The target is a VWA domain-containing protein from Treponema, possibly just one domain of it.

Target sequence: MTKVLVVIDNSGSMFCLSKSDILESICRSIYLHEDIEADYYRWDTSITRIDYQNEELIKDVKGTANLGALVDFIEQQVVGNIILLTDGYIDGDKTDLNRILKENKEIKVRLVGVGADWNSVVSSQLFPPSFIAENKTWYIFNTLELDAALDSFLEV

Starting design, a 68-residue minibinder: DRRRRRREIREKLRIALRALHIVQARLYRFRRRRDDDDDDDDKEEEKELEAQIEYLIALFRILVRAVP

Predicted complex (target, then binder):
């Protein structure tokens, strides 16, 4: 079993274009994966753990996904596999996030873009430019590429 | 067994998600074009795409409740 931390963007843009239903589908697919053990987190002004089977994945929470909260969350991990579920409409200074990803190479972060209108340009800015220039497809996946993102955490 | 059922449900979710993504991508491109120049045929096609999305969302809600 491979442990994965699922961080779910709960900001206002995620409530458009059926993104909440897409999130439910993605999270159910992760939950049913025979080789994955997942913990789920809701991300807006803070990152809070949710009990997937007993709580809603997202609530009617308005605001933006706070990058400082994400940085703090990642820095608390010693070793881990993190999957970000977001539509990529993320505002703010990405400098600290880029820095900690370069400094903490033992933490694997993958982004799965949610929705047909997801912002791949802003999503790629969350990662160090060198990471993206070398292999964007190792870090950023569209909505249909969930299994490719999960496979990047699995040992063969 | 339970592993087979889990894989079956995950496969159905993948298929439904692909269909939804395709329809939404068409609607998204359609709406960008529509903002520039709109007519009655465009309105009818938009309604059809929205109906397909509603159908697929209902299917999703069934599939996410499926117990292996």
């Amino acid at each position: 079993m491979t442990k994965v931390l699922v961080v779910i963007d709960n900001s206002g843009s995620m409530f458009c274009l059926s993104k909440s239903d897409i999130l439910e589908s993605i999270c159910r697919s992760i939950y049913l994966h025979e080789d994955i053990e997942a913990d789920y987190y809701r991300w807006d002004t803070s990152i809070t753990r949710i009990d997937y089977q007993n709580e809603e994945l997202i609530k009617d929470v308005k605001g933006t996904a706070n990058l400082g909260a994400l940085v703090d969350f990642i820095e608390q991990q010693v070793v881990g596999n993190i999957i970000l579920l977001t539509d990529g409409y993320i505002d703010g200074d990405k400098t600290d996030l880029n820095r900690i990803l370069k400094e903490n190479k033992e933490i694997k972060v993958r982004l799965v873009g949610v929705g047909a209108d997801w912002n791949s340009v802003v999503s790629s800015q969350l990662f160090p430019p060198s990471f993206i220039a070398e292999n964007k497809t190792w870090y950023i996946f569209n909505t249909l590429e969930l299994d490719a993102a999960l496979d990047s955490f699995l040992e063969v | 067994d339970r592993r087979r059922r889990r894989r079956e449900i995950r496969e159905k979710l993948r298929i439904a998600l692909r269909a939804l993504h395709i329809v939404q991508a068409r609607l998204y491109r359609f709406r960008r074009r529509r903002d520039d120049d709109d007519d009655d045929d465009d309105k009818e096609e938009e309604k059809e795409l929205e109906a397909q999305i509603e159908y697929l969302i209902a299917l999703f809600r069934i599939l996410v409740r499926a117990v292996p």

The target's site combines a helical face, running from D21 to L32, with nearby D147 and loops carrying L17, S18, H33, E34, G115 to D117, T143 and L144. The binder meets it with two helices. Structures and outcomes alike are computed by a model, not measured. Each variant is built on the incumbent, the best design so far, and compared with it. Mutations are always in the binder.

What do R10S, Q24N and V64L do? R10 hydrogen-bonds to target S29, lies against L32 and H33, and forms a salt bridge with D147. Q24 bonds to the backbone of target L17, and V64 meets target E24 and R28.

Prediction: Computed affinity falls sharply, and no reliable pose emerges. Serine lacks arginine's reach and charge, a plausible cause, though the other mutations may contribute.

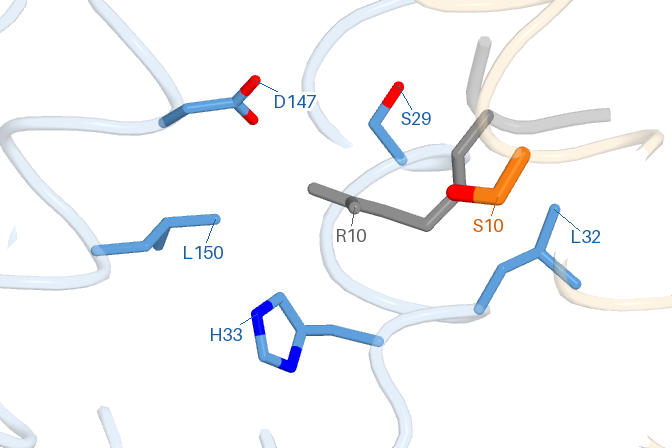
R10S beside target S29, L32, H33 and D147, with the old side chain gray, the new one orange and target residues blue. The close-ups each come from a single predicted structure, whose polar contacts are dashed; some don't hold up in repeat predictions, and the text doesn't count them.

How do L13I, I57S, F60W and R61E fare? L13 rests on target S25, R28 and S29, I57 on S18 and D21, and F60 on S25. R61 pairs with target D21.

Prediction: This is a far poorer predicted binder, with uncertain placement. Reshaped packing and an acid facing target D21 could both hurt.

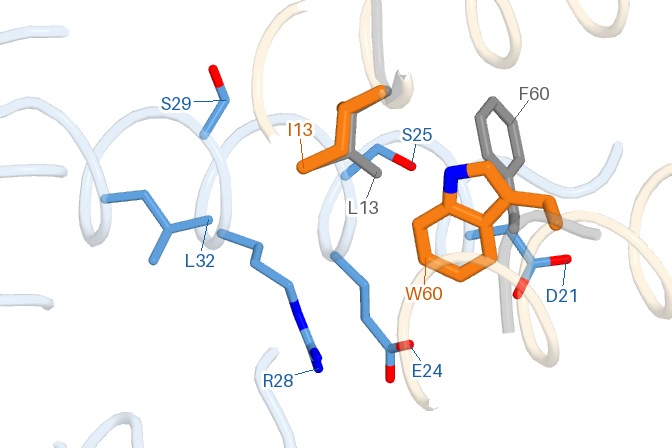
L13I and F60W near target D21, S25, R28 and S29.

What follows from R14V and I53F? R14 forms a salt bridge with target D147, while I53 grazes S18.

Prediction: Predicted affinity falls. F53 settles against target S18, but V14 cannot form the bridge, and binder L17 leaves target I22 and L144. These losses seem to outweigh new contacts with target A116 and T143.

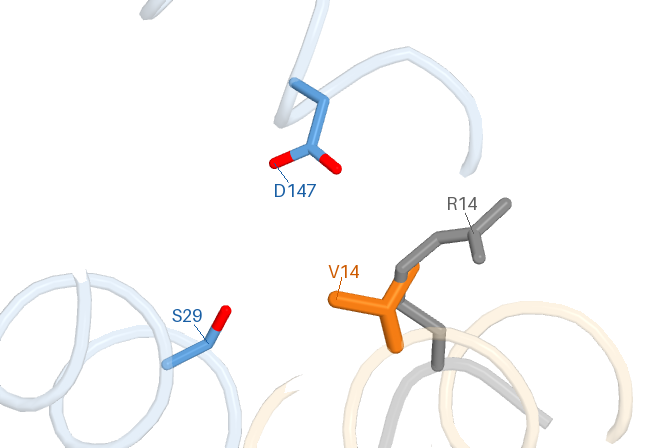
R14V near target S29 and D147.

What about R10Q, Y28H and R61H? R10 engages target S29 and D147, Y28 lies against D117, and R61 pairs with D21.

Prediction: Modelled binding is much weaker, with no dependable pose. Two positive charges facing target acids are gone, which may explain it.

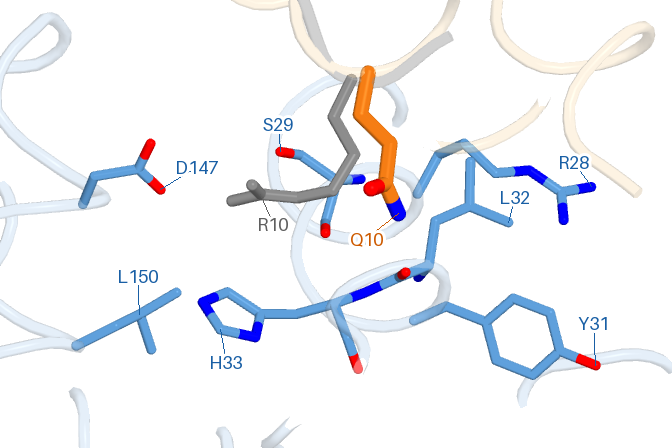
R10Q, overlaid on the incumbent's pose, near target S29, L32, H33 and D147.

How do R3Y, R10S, Y28H and R61K compare? R3 brushes target E34, and the others contact the S29 region, D117 and D21, respectively.

Prediction: Again predicted affinity plunges and the pose is unresolved. Lysine keeps the charge at binder position 61, so suspicion grows around the loss of R10, though Y28H also recurs.

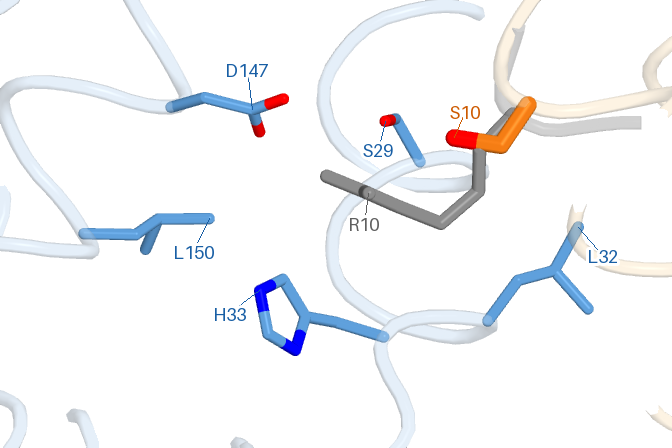
R10S, overlaid on the incumbent's pose, near target S29, L32, H33 and D147.

What happens with L20Q and V64D? L20 touches target I22, and V64 sits against target E24 and R28.

Prediction: The variant is a much poorer predicted binder and cannot be placed reliably. Both positions probably prefer nonpolar side chains, and the aspartate may repel target E24.

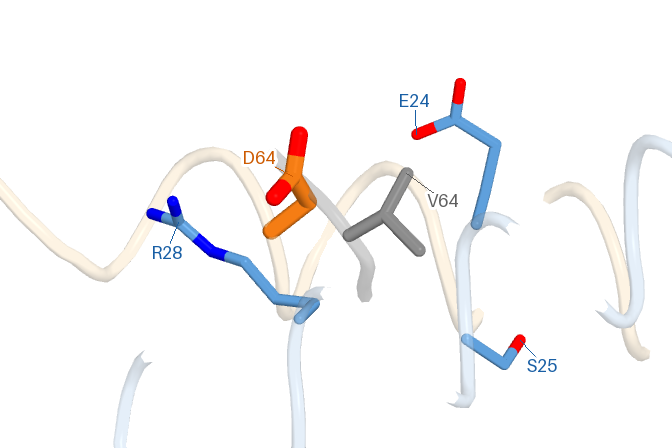
V64D near target E24, S25 and R28.

What do L17M and H21L bring? Binder L17 contacts target I22, T143 and L144, while H21 reaches L144.

Prediction: Predicted affinity rises, making this the incumbent. M17 keeps the leucine's contacts, and L21 spreads across target G115, A116, T143 and L144. Leucine likely suits this largely nonpolar patch better than histidine, though neither mutation is tested alone. Binder A66 also gains a backbone hydrogen bond to target R28.

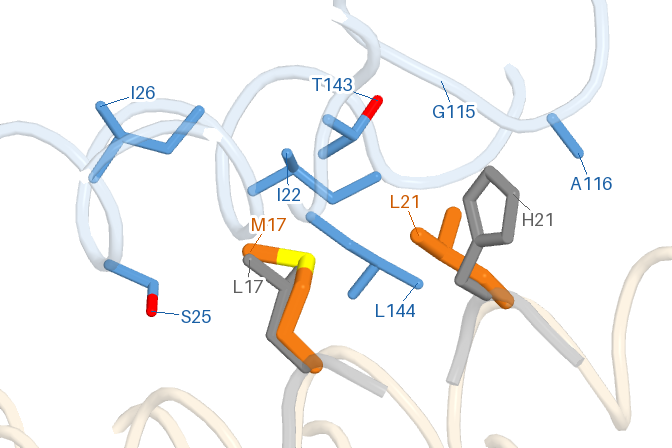
L17M and H21L among target I22, G115, A116, T143 and L144.

What comes of R3K, M17I, R61G and V64F? R3 now pairs with target E34, M17 meets I22, T143 and L144, R61 pairs with D21, and V64 meets E24 and R28.

Prediction: Computed affinity declines. The salt bridges vanish, F64 keeps its backbone bond to target R28 but no longer nestles against it, and I17 trades target I22 and T143 for S25. Branched isoleucine may fit less well than flexible methionine.

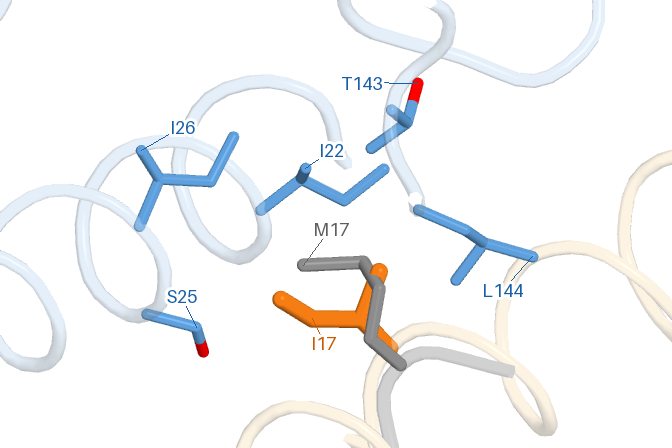
M17I near target I22, S25, T143 and L144.

How do R14Q, Y28I and P68V perform? R14 pairs with target D147, Y28 now has no lasting contact, and P68 touches L32.

Prediction: This is a better predicted binder, and all three mutations carry forward. Q14 hydrogen-bonds to the backbone of target L144, I28 reaches target L17, and V68 stays on L32. The new bond and nonpolar contact may more than repay the lost salt bridge.

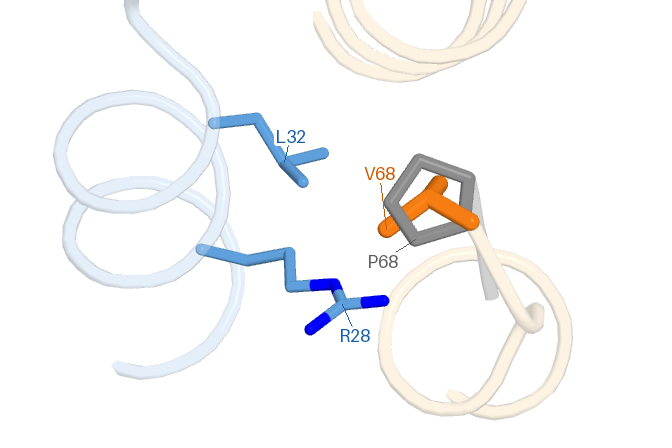
P68V beside target R28 and L32.

What is the effect of R6A, Q14R, M17L and Q24D? R6 touches target L32 and bonds to the Y31 backbone. Q14 bonds to target L144, M17 meets I22, T143 and L144, and Q24 bonds to L17 and S18.

Prediction: Predicted affinity drops. The bonds to the backbones of target Y31, L144 and L17 disappear, and R14 does not regain its bridge. The new leucine keeps methionine's contacts, but the second helix loses some at target S18 and D21. The cost may be shared.

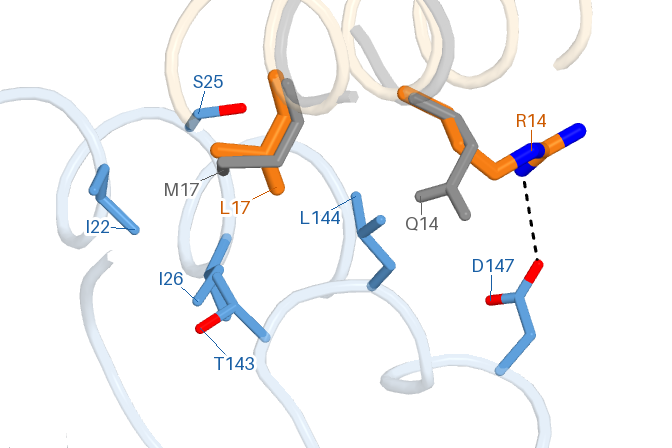
M17L and Q14R near target I22, T143, L144 and D147.

And L13T, Q14R, A66L and V68T? L13 covers target S25, R28 and S29, Q14 bonds to L144, A66 bonds to R28, and V68 touches L32.

Prediction: The result is a poorer predicted binder. L66 and T68 preserve their contacts, but T13 retains only target S25 and R14 again loses the L144 bond. Those two are the likelier causes.

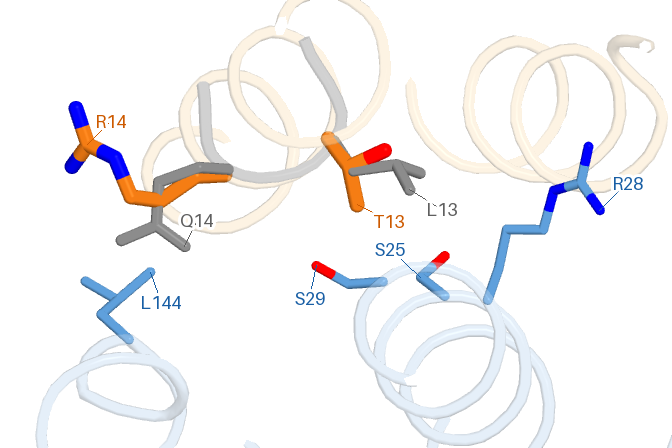
L13T and Q14R near target S25, R28, S29 and L144.

Where do I9A, Q14N, L20A and Q24F lead? I9 touches target L32, Q14 bonds to L144, L20 touches I22, and Q24 bonds to L17 and S18.

Prediction: Expected affinity falls steeply, leaving no trustworthy pose. The alanines probably thin the nonpolar packing, and phenylalanine cannot supply glutamine's hydrogen bonds.

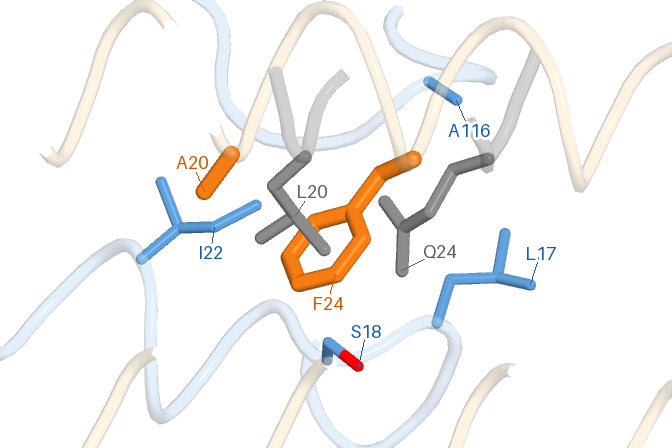
Q24F and L20A near target L17, S18, I22 and A116.

What do R6A, Q24D, I53R and F60L do together? R6 contacts target Y31 and L32, Q24 bonds to L17 and S18, I53 grazes S18, and F60 rests on D21 and S25.

Prediction: Predicted affinity rises, and this variant takes over. R53 joins D24 in hydrogen-bonding to target S18, while A6 keeps L32 and L60 makes only slight contact. Binder M17 shifts to target S25 and I26. The added S18 bond may help, and the earlier setback involving R6A and Q24D may have come from their companions.

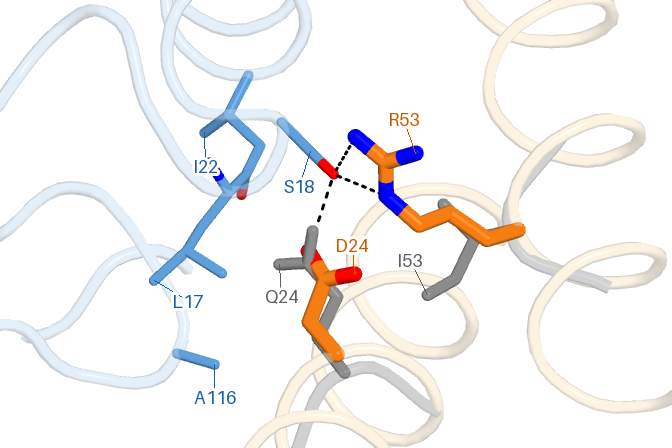
Q24D and I53R around target L17, S18 and I22.

How do R10E, L20E, L21Y and R61Y fare? R10 and R61 pair with target D147 and D21. L20 touches target S18 and I22, and L21 covers the patch around A116 and L144.

Prediction: Modelled affinity falls a long way, and placement is uncertain. Likely liabilities include an acid facing target D147, another against I22, and a bulky ring at binder position 21.

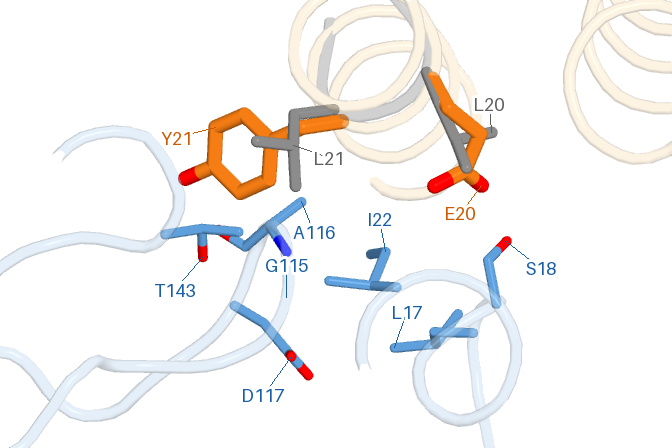
L21Y and L20E, overlaid on the incumbent's pose, near target S18, I22, A116 and T143.

What about D1S, F30V, R34L and E44R? None of the original residues has a lasting contact with the target.

Prediction: The variant is a better predicted binder and becomes the incumbent. The replacements also stay off the target, although binder D24 now touches target L17. The contacts do not clearly explain the gain.

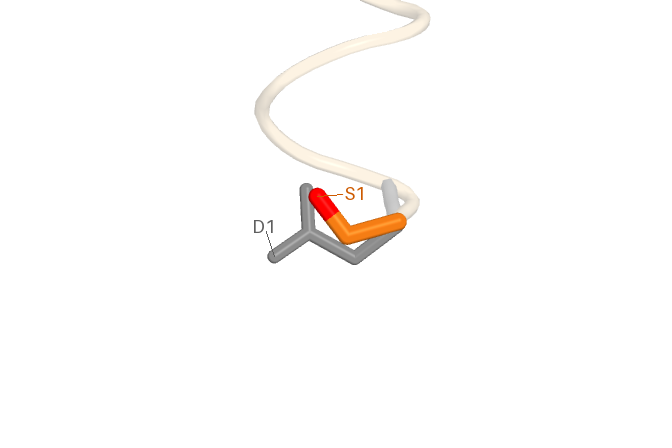
D1S, with no target residue close enough to draw.

What results from L21K, L63M and V64L? L21 covers target G115, A116, T143 and L144, L63 has no lasting contact, and V64 meets E24 and R28.

Prediction: Predicted affinity is far lower. K21 keeps only target A116, and L64 loses the backbone bond to R28. Binder R7 also loses its bridge to target E34, and binder L13 leaves S25 and S29. A charge on the largely nonpolar patch is the leading suspect.

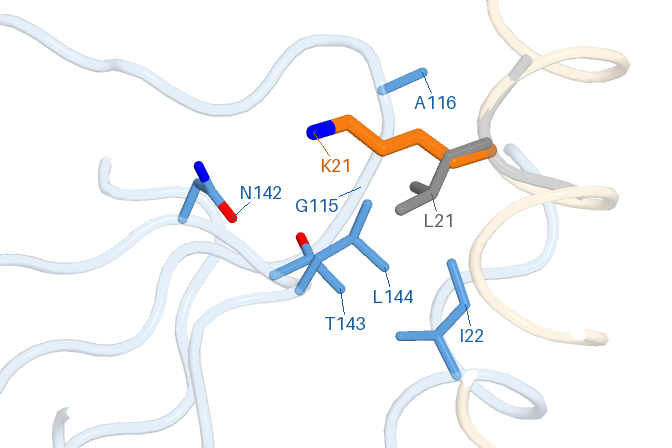
L21K near target G115, A116, T143 and L144.

What do R3K and R61N change? The arginines form salt bridges with target E34 and D21, respectively.

Prediction: Computed affinity holds about steady, and the incumbent stays. Both replacements merely skim their partners, suggesting that these bridges are dispensable here and that earlier losses involving R61 owed much to other mutations.

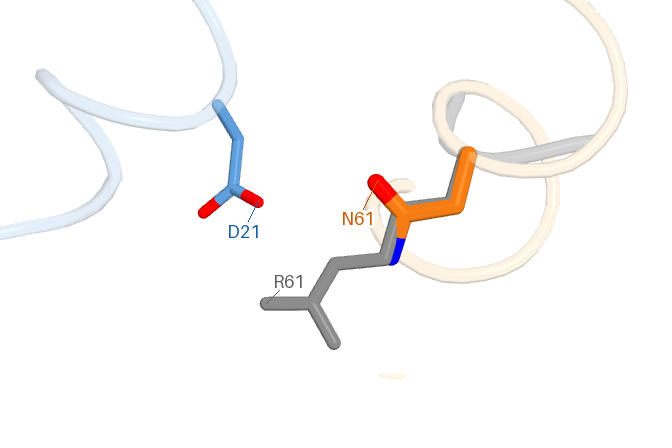
R61N beside target D21.

How do R3E and I28T compare? R3 pairs with target E34, and I28 touches target L17 and D117.

Prediction: Predicted affinity is essentially unchanged, so neither is kept. E3 sits near the like charge of target E34, and T28 only grazes target L17. These positions at the ends of the interface appear forgiving.

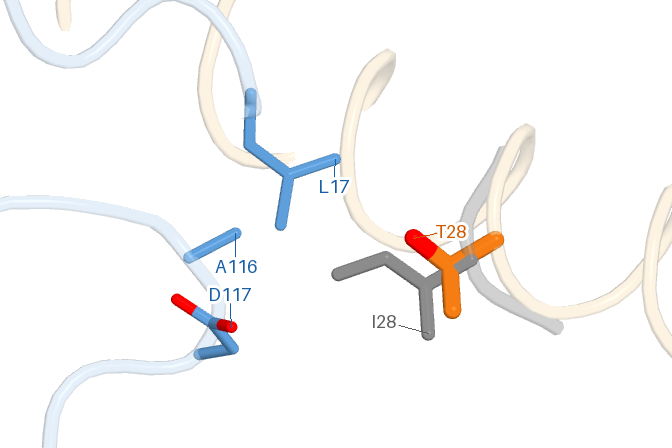
I28T near target L17, A116 and D117.

What happens with R10T, L21V, D24Y and A66E? R10 engages target S29 and D147, L21 covers the A116 patch, D24 meets L17 and S18, and A66 bonds to R28.

Prediction: This is a far poorer predicted binder, without a reliable pose. Threonine and valine may be too short to preserve the contacts of R10 and L21, although no mutation is isolated.

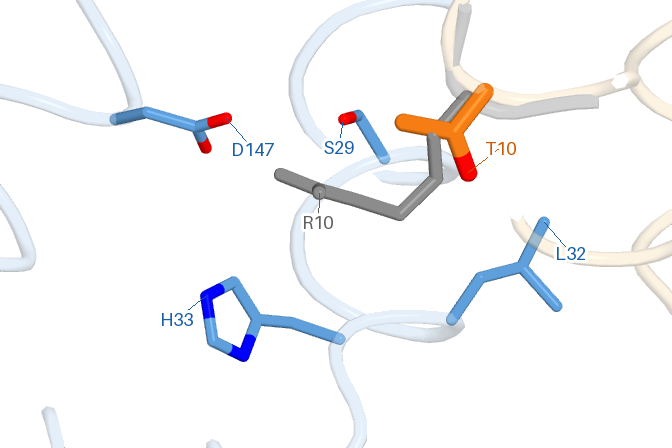
R10T, overlaid on the incumbent's pose, near target S29, L32, H33 and D147.

The best design is the incumbent established by D1S, F30V, R34L and E44R. It also carries R6A, R14Q, L17M, H21L, Q24D, Y28I, I53R, F60L and P68V. It is a far better predicted binder than the start, with a confidently modelled interface.

Final design: SRRRRAREIREKLQIAMRALLIVDARLIRVRRRLDDDDDDDDKREEKELEAQREYLIALLRILVRAVV

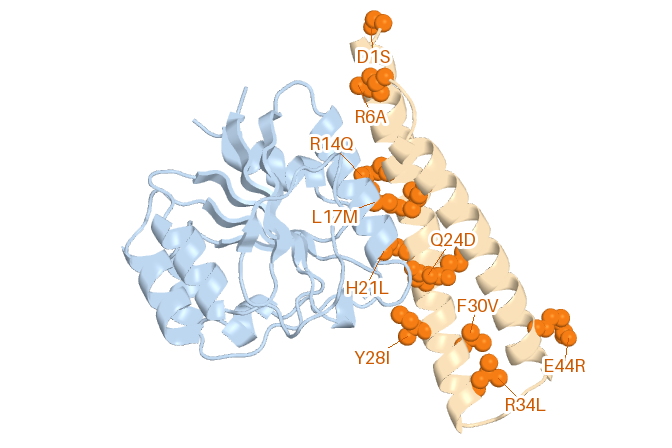
The final complex, with the target pale blue, the binder pale orange and side chains that differ from the start as orange spheres.

For this target, the predictions favor arginine at binder position 10, reaching target S29, L32, H33 and D147. Every variant replacing it fares far worse, though always with other mutations present. They also favor nonpolar side chains at binder L13, M17, L20 and V64 along the target helix, and leucine at position 21 over target G115, A116, T143 and L144. Polar groups suit the edges, with binder Q14 bonding to the target L144 backbone and binder D24 and R53 to target S18. The charges at binder positions 3 and 61 look optional. The predictions argue against shortening binder R10 or L13, and against polar or charged side chains at binder positions 20, 21 and 64.